# Nanobody mutations against 6-carboxy-5,6,7,8-tetrahydropterin synthase

The target was 6-carboxy-5,6,7,8-tetrahydropterin synthase from Nitrospinota.

Target sequence: MYEVYVTTRFSAAHQLRGYDGKYENLHGHNWTASVTVEAKELDEIGVGIDFVELKRMVDDFLSKLDYHNINEVPPFDTQNPSAENIARWLFKQLEAAIDKQHARVKRVEVYETPESGAAYFE

Starting nanobody: EVQLLESGGGEVQPGGSLRLSCAASGFILKYMISSWYRQAPGKQREWVSTIKHDGSTRYAESVKGRFTISRDNAKNTLYLQMSSLRAEDTAVYYCATQSGLRRRHWGENSMSYWGQGTLVTVKP

Modelled complex:
Amino acid sequence: MYEVYVTTRFSAAHQLRGYDGKYENLHGHNWTASVTVEAKELDEIGVGIDFVELKRMVDDFLSKLDYHNINEVPPFDTQNPSAENIARWLFKQLEAAIDKQHARVKRVEVYETPESGAAYFE
Amino acid sequence: EVQLLESGGGEVQPGGSLRLSCAASGFILKYMISSWYRQAPGKQREWVSTIKHDGSTRYAESVKGRFTISRDNAKNTLYLQMSSLRAEDTAVYYCATQSGLRRRHWGENSMSYWGQGTLVTVKP
């Protein structure tokens, strides 16, 4: 088994509805997302997952959030855009998009700051 | 479940045109390398055209200038626009896909999914 990962960044604002504290106010982060995909085998050039293309796919999904108020982007117009919920959302987007014969989405990590993040995996 | 469903085949006069469709379900074609192949009676299946996940296209020499491959991401559908059809274009046409996450030369043996095919007959 091989694991291939990419790390990327996006800039977005959010607020946590019902949070008792400053996070209920609209505020911004330079977010980091890290995506891990599992492959069972390598191709004839020794590649399991093309991480250039994986990063492009991840960036394509994150473009819906990048430079936006995440609370206005479905499903976050009704679900709080916590790091946990964003990680699960990105996981499910990637899972629906990939060819499951050759790859499996293993883990998505989303960081609000370099020190604070959440992960979703199944 | 993954499915590729071709349609649009039929009979046409020489010089005529047809548009083939391949509707995909179970994955998103935008992130796939997608190809058309064809098989004439008594012959081996041959590559016709490919559209890569980045949108770049390639064509077999025998169809360049006459066929156009395209993809509609909103409909998750692959197309082959065929024009200036000739008798030698008579074949069953298949759509096939593989993941764009694999860095390898694509070909018939690397395709993960195949449609059932649609018959194109160019009358003599």
């Amino acid at each position: 088994m091989y694991e291939v990962y990419v790390t990327t960044r996006f800039s977005a604002a959010h607020q946590l509805r019902g949070y008792d504290g400053k996070y209920e106010n609209l505020h911004g982060h330079n977010w980091t997302a890290s995506v891990t995909v599992e492959a069972k085998e390598l191709d004839e050039i020794g590649v399991g997952i093309d991480f250039v293309e994986l990063k492009r796919m991840v960036d394509d999904f994150l473009s819906k959030l990048d430079y936006h108020n995440i609370n206005e982007v479905p499903p976050f117009d009704t679900q709080n855009p916590s790091a946990e919920n964003i990680a699960r959302w990105l996981f499910k987007q990637l899972e629906a998009a990939i060819d499951k014969q050759h790859a499996r989405v293993k883990r998505v990590e989303v960081y609000e700051t370099p020190e604070s993040g959440a992960a979703y995996f199944e | 479940e993954v499915q590729l469903l071709e349609s649009g085949g039929g009979e046409v006069q020489p010089g005529g045109s047809l548009r083939l469709s391949c509707a995909a379900s179970g994955f998103i074609l935008k992130y796939m390398i997608s190809s058309w192949y064809r098989q004439a009676p008594g012959k081996q299946r041959e590559w016709v055209s490919t559209i890569k996940h980045d949108g770049s296209t390639r064509y077999a020499e025998s169809v360049k200038g006459r066929f156009t491959i395209s993809r509609d991401n909103a409909k998750n559908t692959l197309y082959l626009q065929m024009s200036s059809l000739r008798a030698e274009d008579t074949a069953v046409y298949y759509c096939a896909t593989q993941s764009g996450l694999r860095r390898r030369h694509w070909g018939e043996n690397s395709m993960s999914y195949w449609g059932q095919g649609t018959l194109v007959t160019v009358k003599p």

All structures and outcomes were computed predictions, and none was measured in the laboratory.

## Trial 1: G26F and L101A

In the binder, numbered sequentially, CDR1's G26 became phenylalanine and CDR3's L101 became alanine. The glycine had grazed target A96, while the leucine had rested against target E53, L54 and M57 and shared a backbone hydrogen bond with D50. The variant was predicted to bind worse and could not be placed confidently on the target. Lost hydrophobic contact was a plausible cause, though the phenylalanine may have contributed.

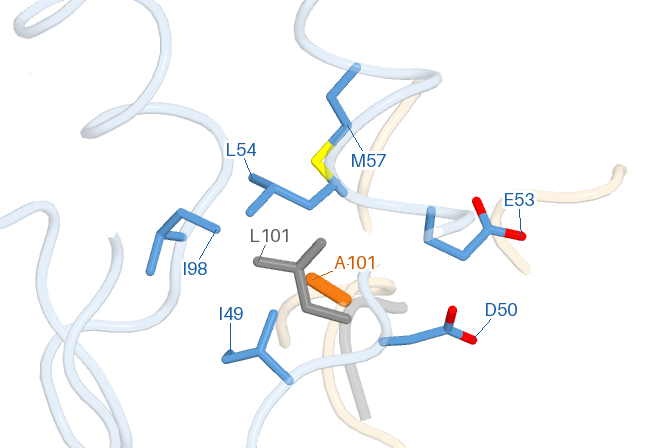
Binder L101A, with the old side chain gray, the new one orange, and target residues including E53, L54 and M57 blue. In every panel, a dashed line is a polar contact in that particular model; the description keeps to bonds found in a majority of the models.

## Trial 2: I28N and G107T

I28N made a CDR1 residue lying against target A97 polar, and G107T altered a CDR3 position without lasting contact. Predicted binding was essentially unchanged, and neither mutation was kept. Asparagine still met target A97, suggesting that this contact did not require a hydrophobic side chain. Binder S99 gained packing and a hydrogen bond with target H102.

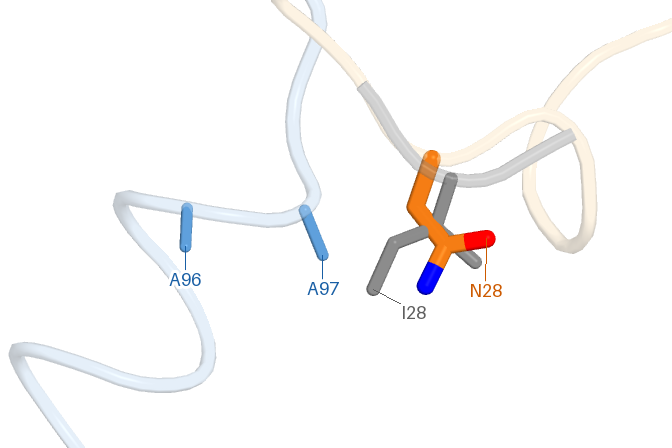
Binder I28N beside target A96 and A97.

## Trial 3: I28F and R102N

I28F enlarged the residue beside target A97, while R102N shortened a CDR3 arginine that had touched and hydrogen-bonded to target H102. This pair was predicted to bind worse than the start. No reliable complex emerged to distinguish crowding by phenylalanine from loss of the arginine's reach.

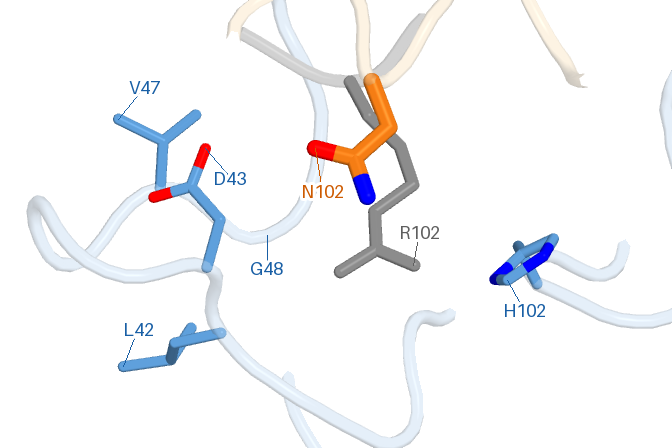
Binder R102N with target D43, V47 and H102.

## Trial 4: L101Y and S112T

Tyrosine replaced the leucine lying against target E53, L54 and M57, and threonine replaced CDR3's S112, which had hydrogen-bonded to target D99 and H102. The design was predicted to bind worse, and its position on the target was uncertain. The aromatic ring may have been too large, or the branched threonine may have disturbed the serine's bonds.

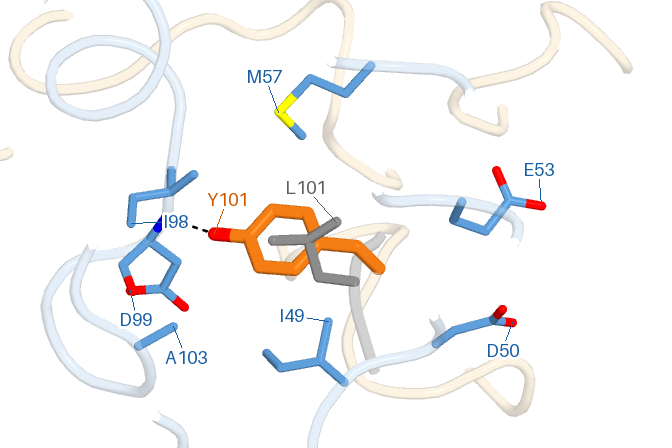
Binder L101Y among target I49, D50, E53 and M57.

## Trial 5: Y31I and R102H

Y31I removed a CDR1 ring that had contacted target M57, F61 and A97 and hydrogen-bonded to D60. R102H replaced the arginine bonded to target H102. The nanobody was predicted to bind worse, with no dependable bound arrangement. Isoleucine lacks tyrosine's broad face and hydroxyl, a possible explanation that could not be separated from the arginine's loss.

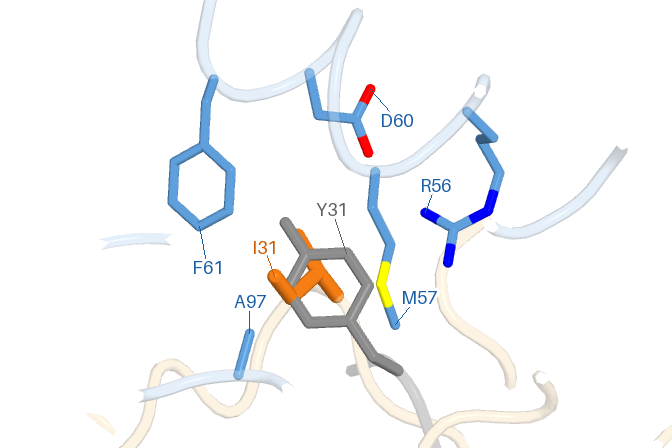
Binder Y31I with target M57, D60, F61 and A97.

## Trial 6: R58E and W106T

R58E reversed a charge in CDR2, and W106T removed a bulky ring from CDR3. Neither original residue had touched the target consistently. The variant was predicted to bind far better and became the best design so far.

The glutamate made no lasting contact, and the threonine only brushed target E44. Binder S99 gained a backbone hydrogen bond to target D99, plus the contacts with target H102 seen in trial 2. Direct contacts explained little, although CDR3 may have settled differently.

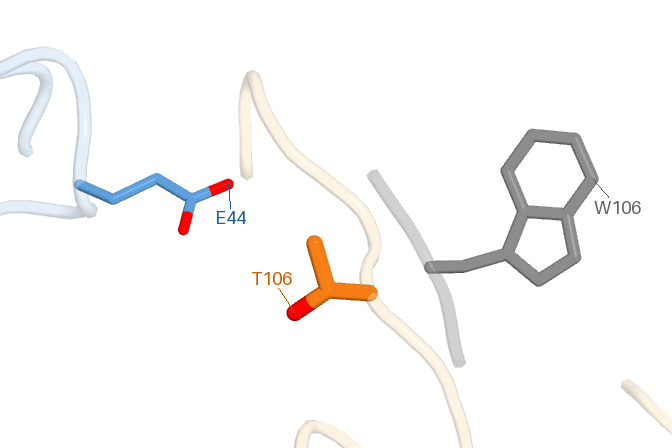
Binder W106T near target E44.

## Trial 7: H53S and R104S

Serines replaced CDR2's H53, which had touched and hydrogen-bonded to target E53, and CDR3's R104, which had lain along target D43, E44 and I45. The result was predicted to bind better, and both mutations were carried forward. Binder S53 skimmed target E53 and R56, while binder S104 retained packing and a backbone hydrogen bond with target D43. Reduced contact did not explain the gain, though smaller residues may have fitted more easily.

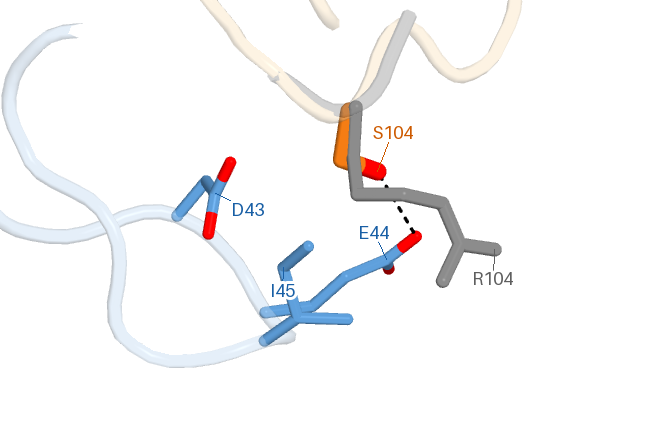
Binder R104S alongside target D43, E44 and I45.

## Trial 8: M32Q and N109G

M32Q changed a CDR1 methionine resting against target D99, and N109G trimmed a CDR3 residue with no stable contact. Predicted to bind better, this became the best design so far. The glutamine hydrogen-bonded to the backbone of target A97. Binder F27 now met target D99 and binder S53 bonded to target E53, while binder Y113 lost its hydrogen bond to target D99. An amide probably suited these polar surroundings, though glycine's flexibility could also have helped.

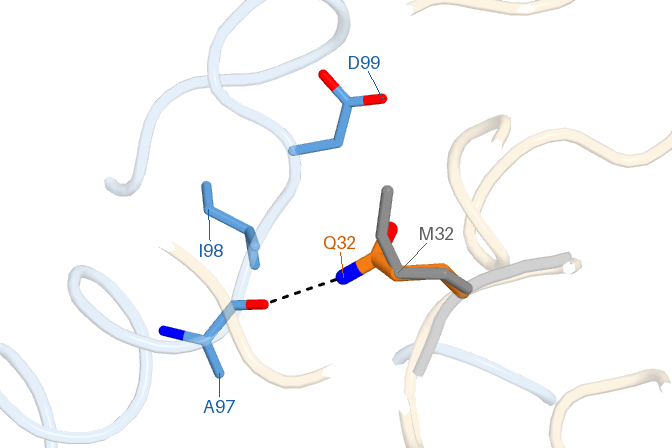
Binder M32Q with target A97, I98 and D99.

## Trial 9: R102Y and S112Y

Tyrosines replaced binder R102, which had leaned on target H102, and binder S112, which had hydrogen-bonded to target D99 and Q101. The pair was predicted to bind far worse. The rings still touched target H102 and Q101, respectively, but the serine's bonds vanished, as did backbone hydrogen bonds made by binder I28 and S99. The added bulk may have displaced both loops.

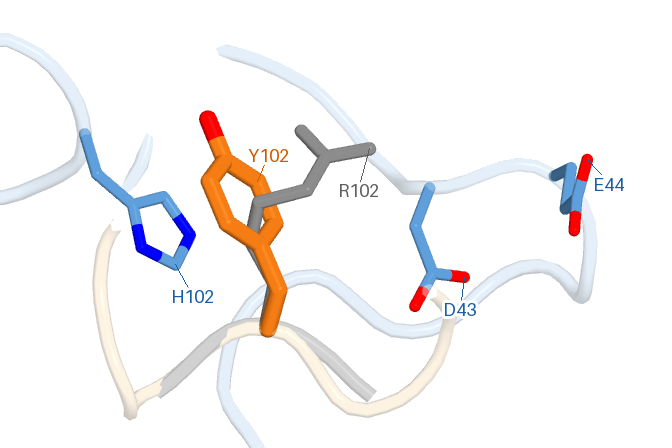
Binder R102Y near target D43, E44 and H102.

## Trial 10: D54Q and L101S

D54Q neutralized a CDR2 residue that had grazed target R56, and L101S removed the leucine nestled among target I49, E53, L54 and M57. This variant was predicted to bind far worse and yielded no trustworthy complex. A small polar serine probably could not fill the leucine's largely hydrophobic site.

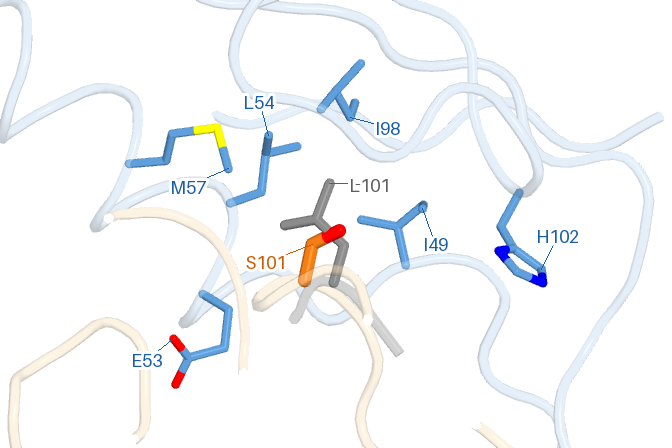
Binder L101S among target I49, E53, L54 and M57.

## Trial 11: I28E and Y113R

Glutamate replaced binder I28, whose contact with target A97 now included a bond between backbones. Arginine replaced CDR3's Y113, which had lain against target D99 and Q101. Together they were predicted to bind far worse. The arginine formed a salt bridge with target D99, but the glutamate made no lasting contact. A charge may have been less acceptable beside target A97 than the earlier neutral asparagine, although losing the tyrosine could also have mattered.

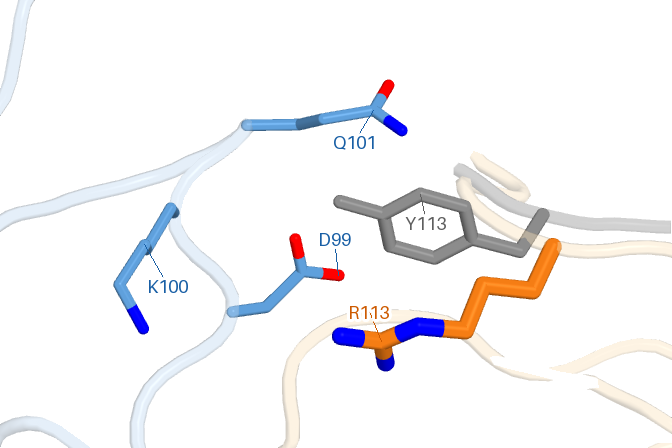
Binder Y113R beside target D99, K100 and Q101.

## Trial 12: L101S and T106R

L101S again removed the leucine contacting target I49, E53, L54 and M57, while T106R replaced the threonine that had brushed target E44. The design was predicted to bind far worse, with no convincing placement. Matching results with different partner mutations pointed to L101S as the likely cause.

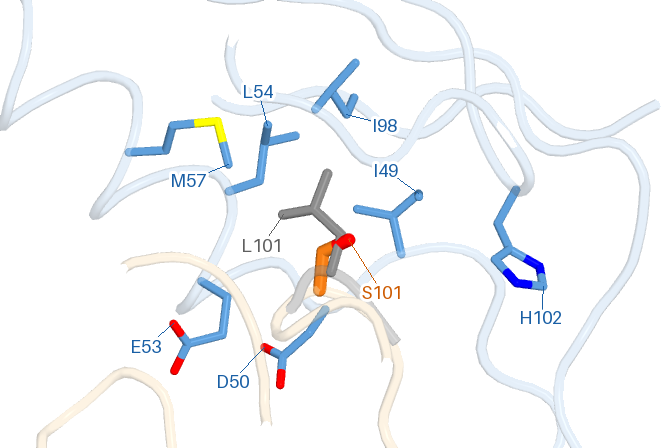
Binder L101S with target I49, D50, L54 and M57.

## Trial 13: Q32H and R103P

Q32H replaced the glutamine bonded to target A97. R103P replaced a CDR3 arginine that had touched target I45 and V47, formed a salt bridge with D50 and made a backbone hydrogen bond to D43. The variant was predicted to bind far worse. Histidine lay against target D99 and proline against target D43, V47 and G48, but those polar bonds were gone. Proline lacks both a charge and a backbone NH, which plausibly explained part of the decline.

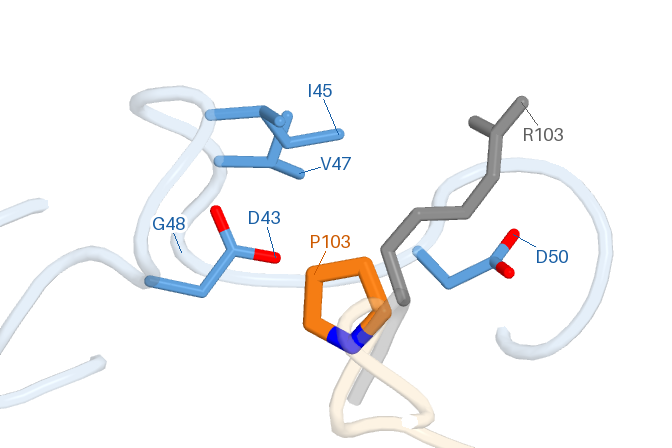
Binder R103P among target D43, V47, G48 and D50.

## Trial 14: G26F and R103H

G26F enlarged the glycine skimming target A96 and K100, and R103H replaced the arginine paired with target D50. This combination was predicted to bind far worse. Phenylalanine only grazed target A96. Histidine still contacted target I45, V47 and D50, but without the salt bridge or the bond to D43. As with proline, packing alone seemed insufficient, although G26F had also appeared in an earlier decline.

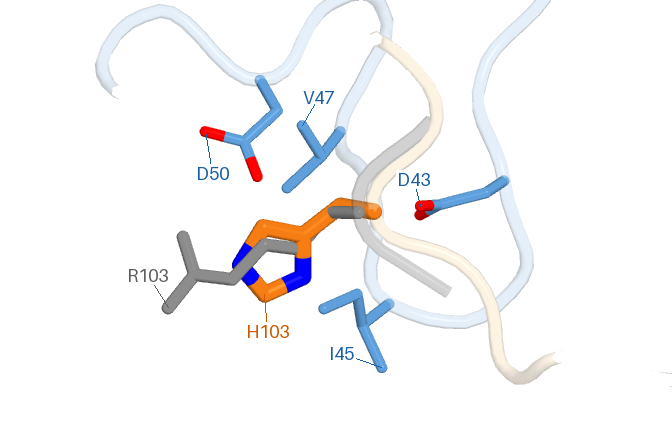
Binder R103H with target D43, I45, V47 and D50.

## Trial 15: I28V and K30F

In CDR1, I28V shortened the residue against target A97, and K30F removed a lysine salt-bridged to target D60. The nanobody was predicted to bind worse. Valine kept the packing but lost the backbone bond, and phenylalanine scarcely reached target D60. Either missing interaction could have been responsible.

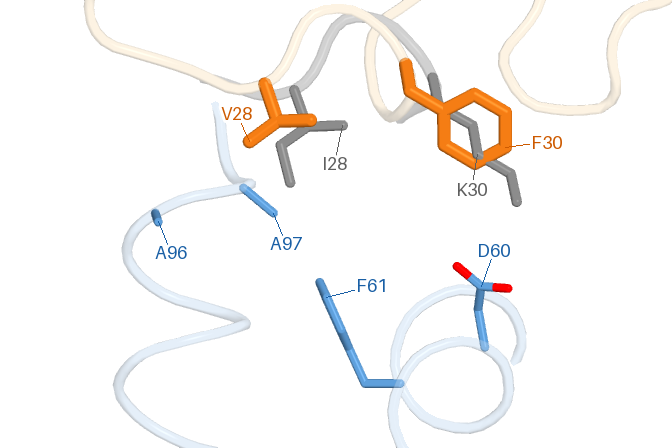
Binder I28V and K30F near target D60, F61, A96 and A97.

## The design with M32Q, H53S, R58E, R104S, W106T and N109G

The best design overall came from trial 8. It was predicted to bind far better than the start, with moderate confidence in its modelled interface.

Final sequence: EVQLLESGGGEVQPGGSLRLSCAASGFILKYQISSWYRQAPGKQREWVSTIKSDGSTEYAESVKGRFTISRDNAKNTLYLQMSSLRAEDTAVYYCATQSGLRRSHTGEGSMSYWGQGTLVTVKP

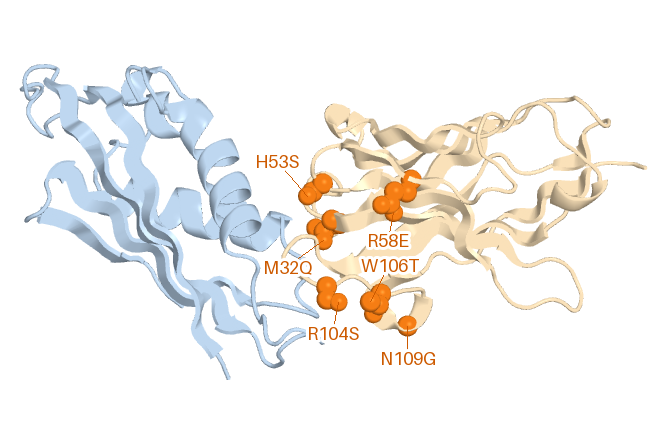
The final complex, with the target pale blue, the binder pale orange and side chains differing from the start as orange spheres.

The predictions favored a CDR3 with leucine at 101 against target I49, L54 and M57, arginine at 103 paired with target D50, and a small hydrogen-bonding residue at 112 beside target D99. In CDR1, they favored lysine at 30 facing target D60, tyrosine at 31 over target M57 and F61, and I28 and Q32 bonded to the backbone of target A97. Small polar residues at binder positions 53, 104 and 106 accompanied gains, as did E58 and G109.

Because mutations came in pairs, each individual preference remained an inference. The predictions disfavored variants that shrank or enlarged binder L101, replaced Y31 or R102, put a charge at 28 or bulk at 112, or gave up the salt bridges to target D50 and D60.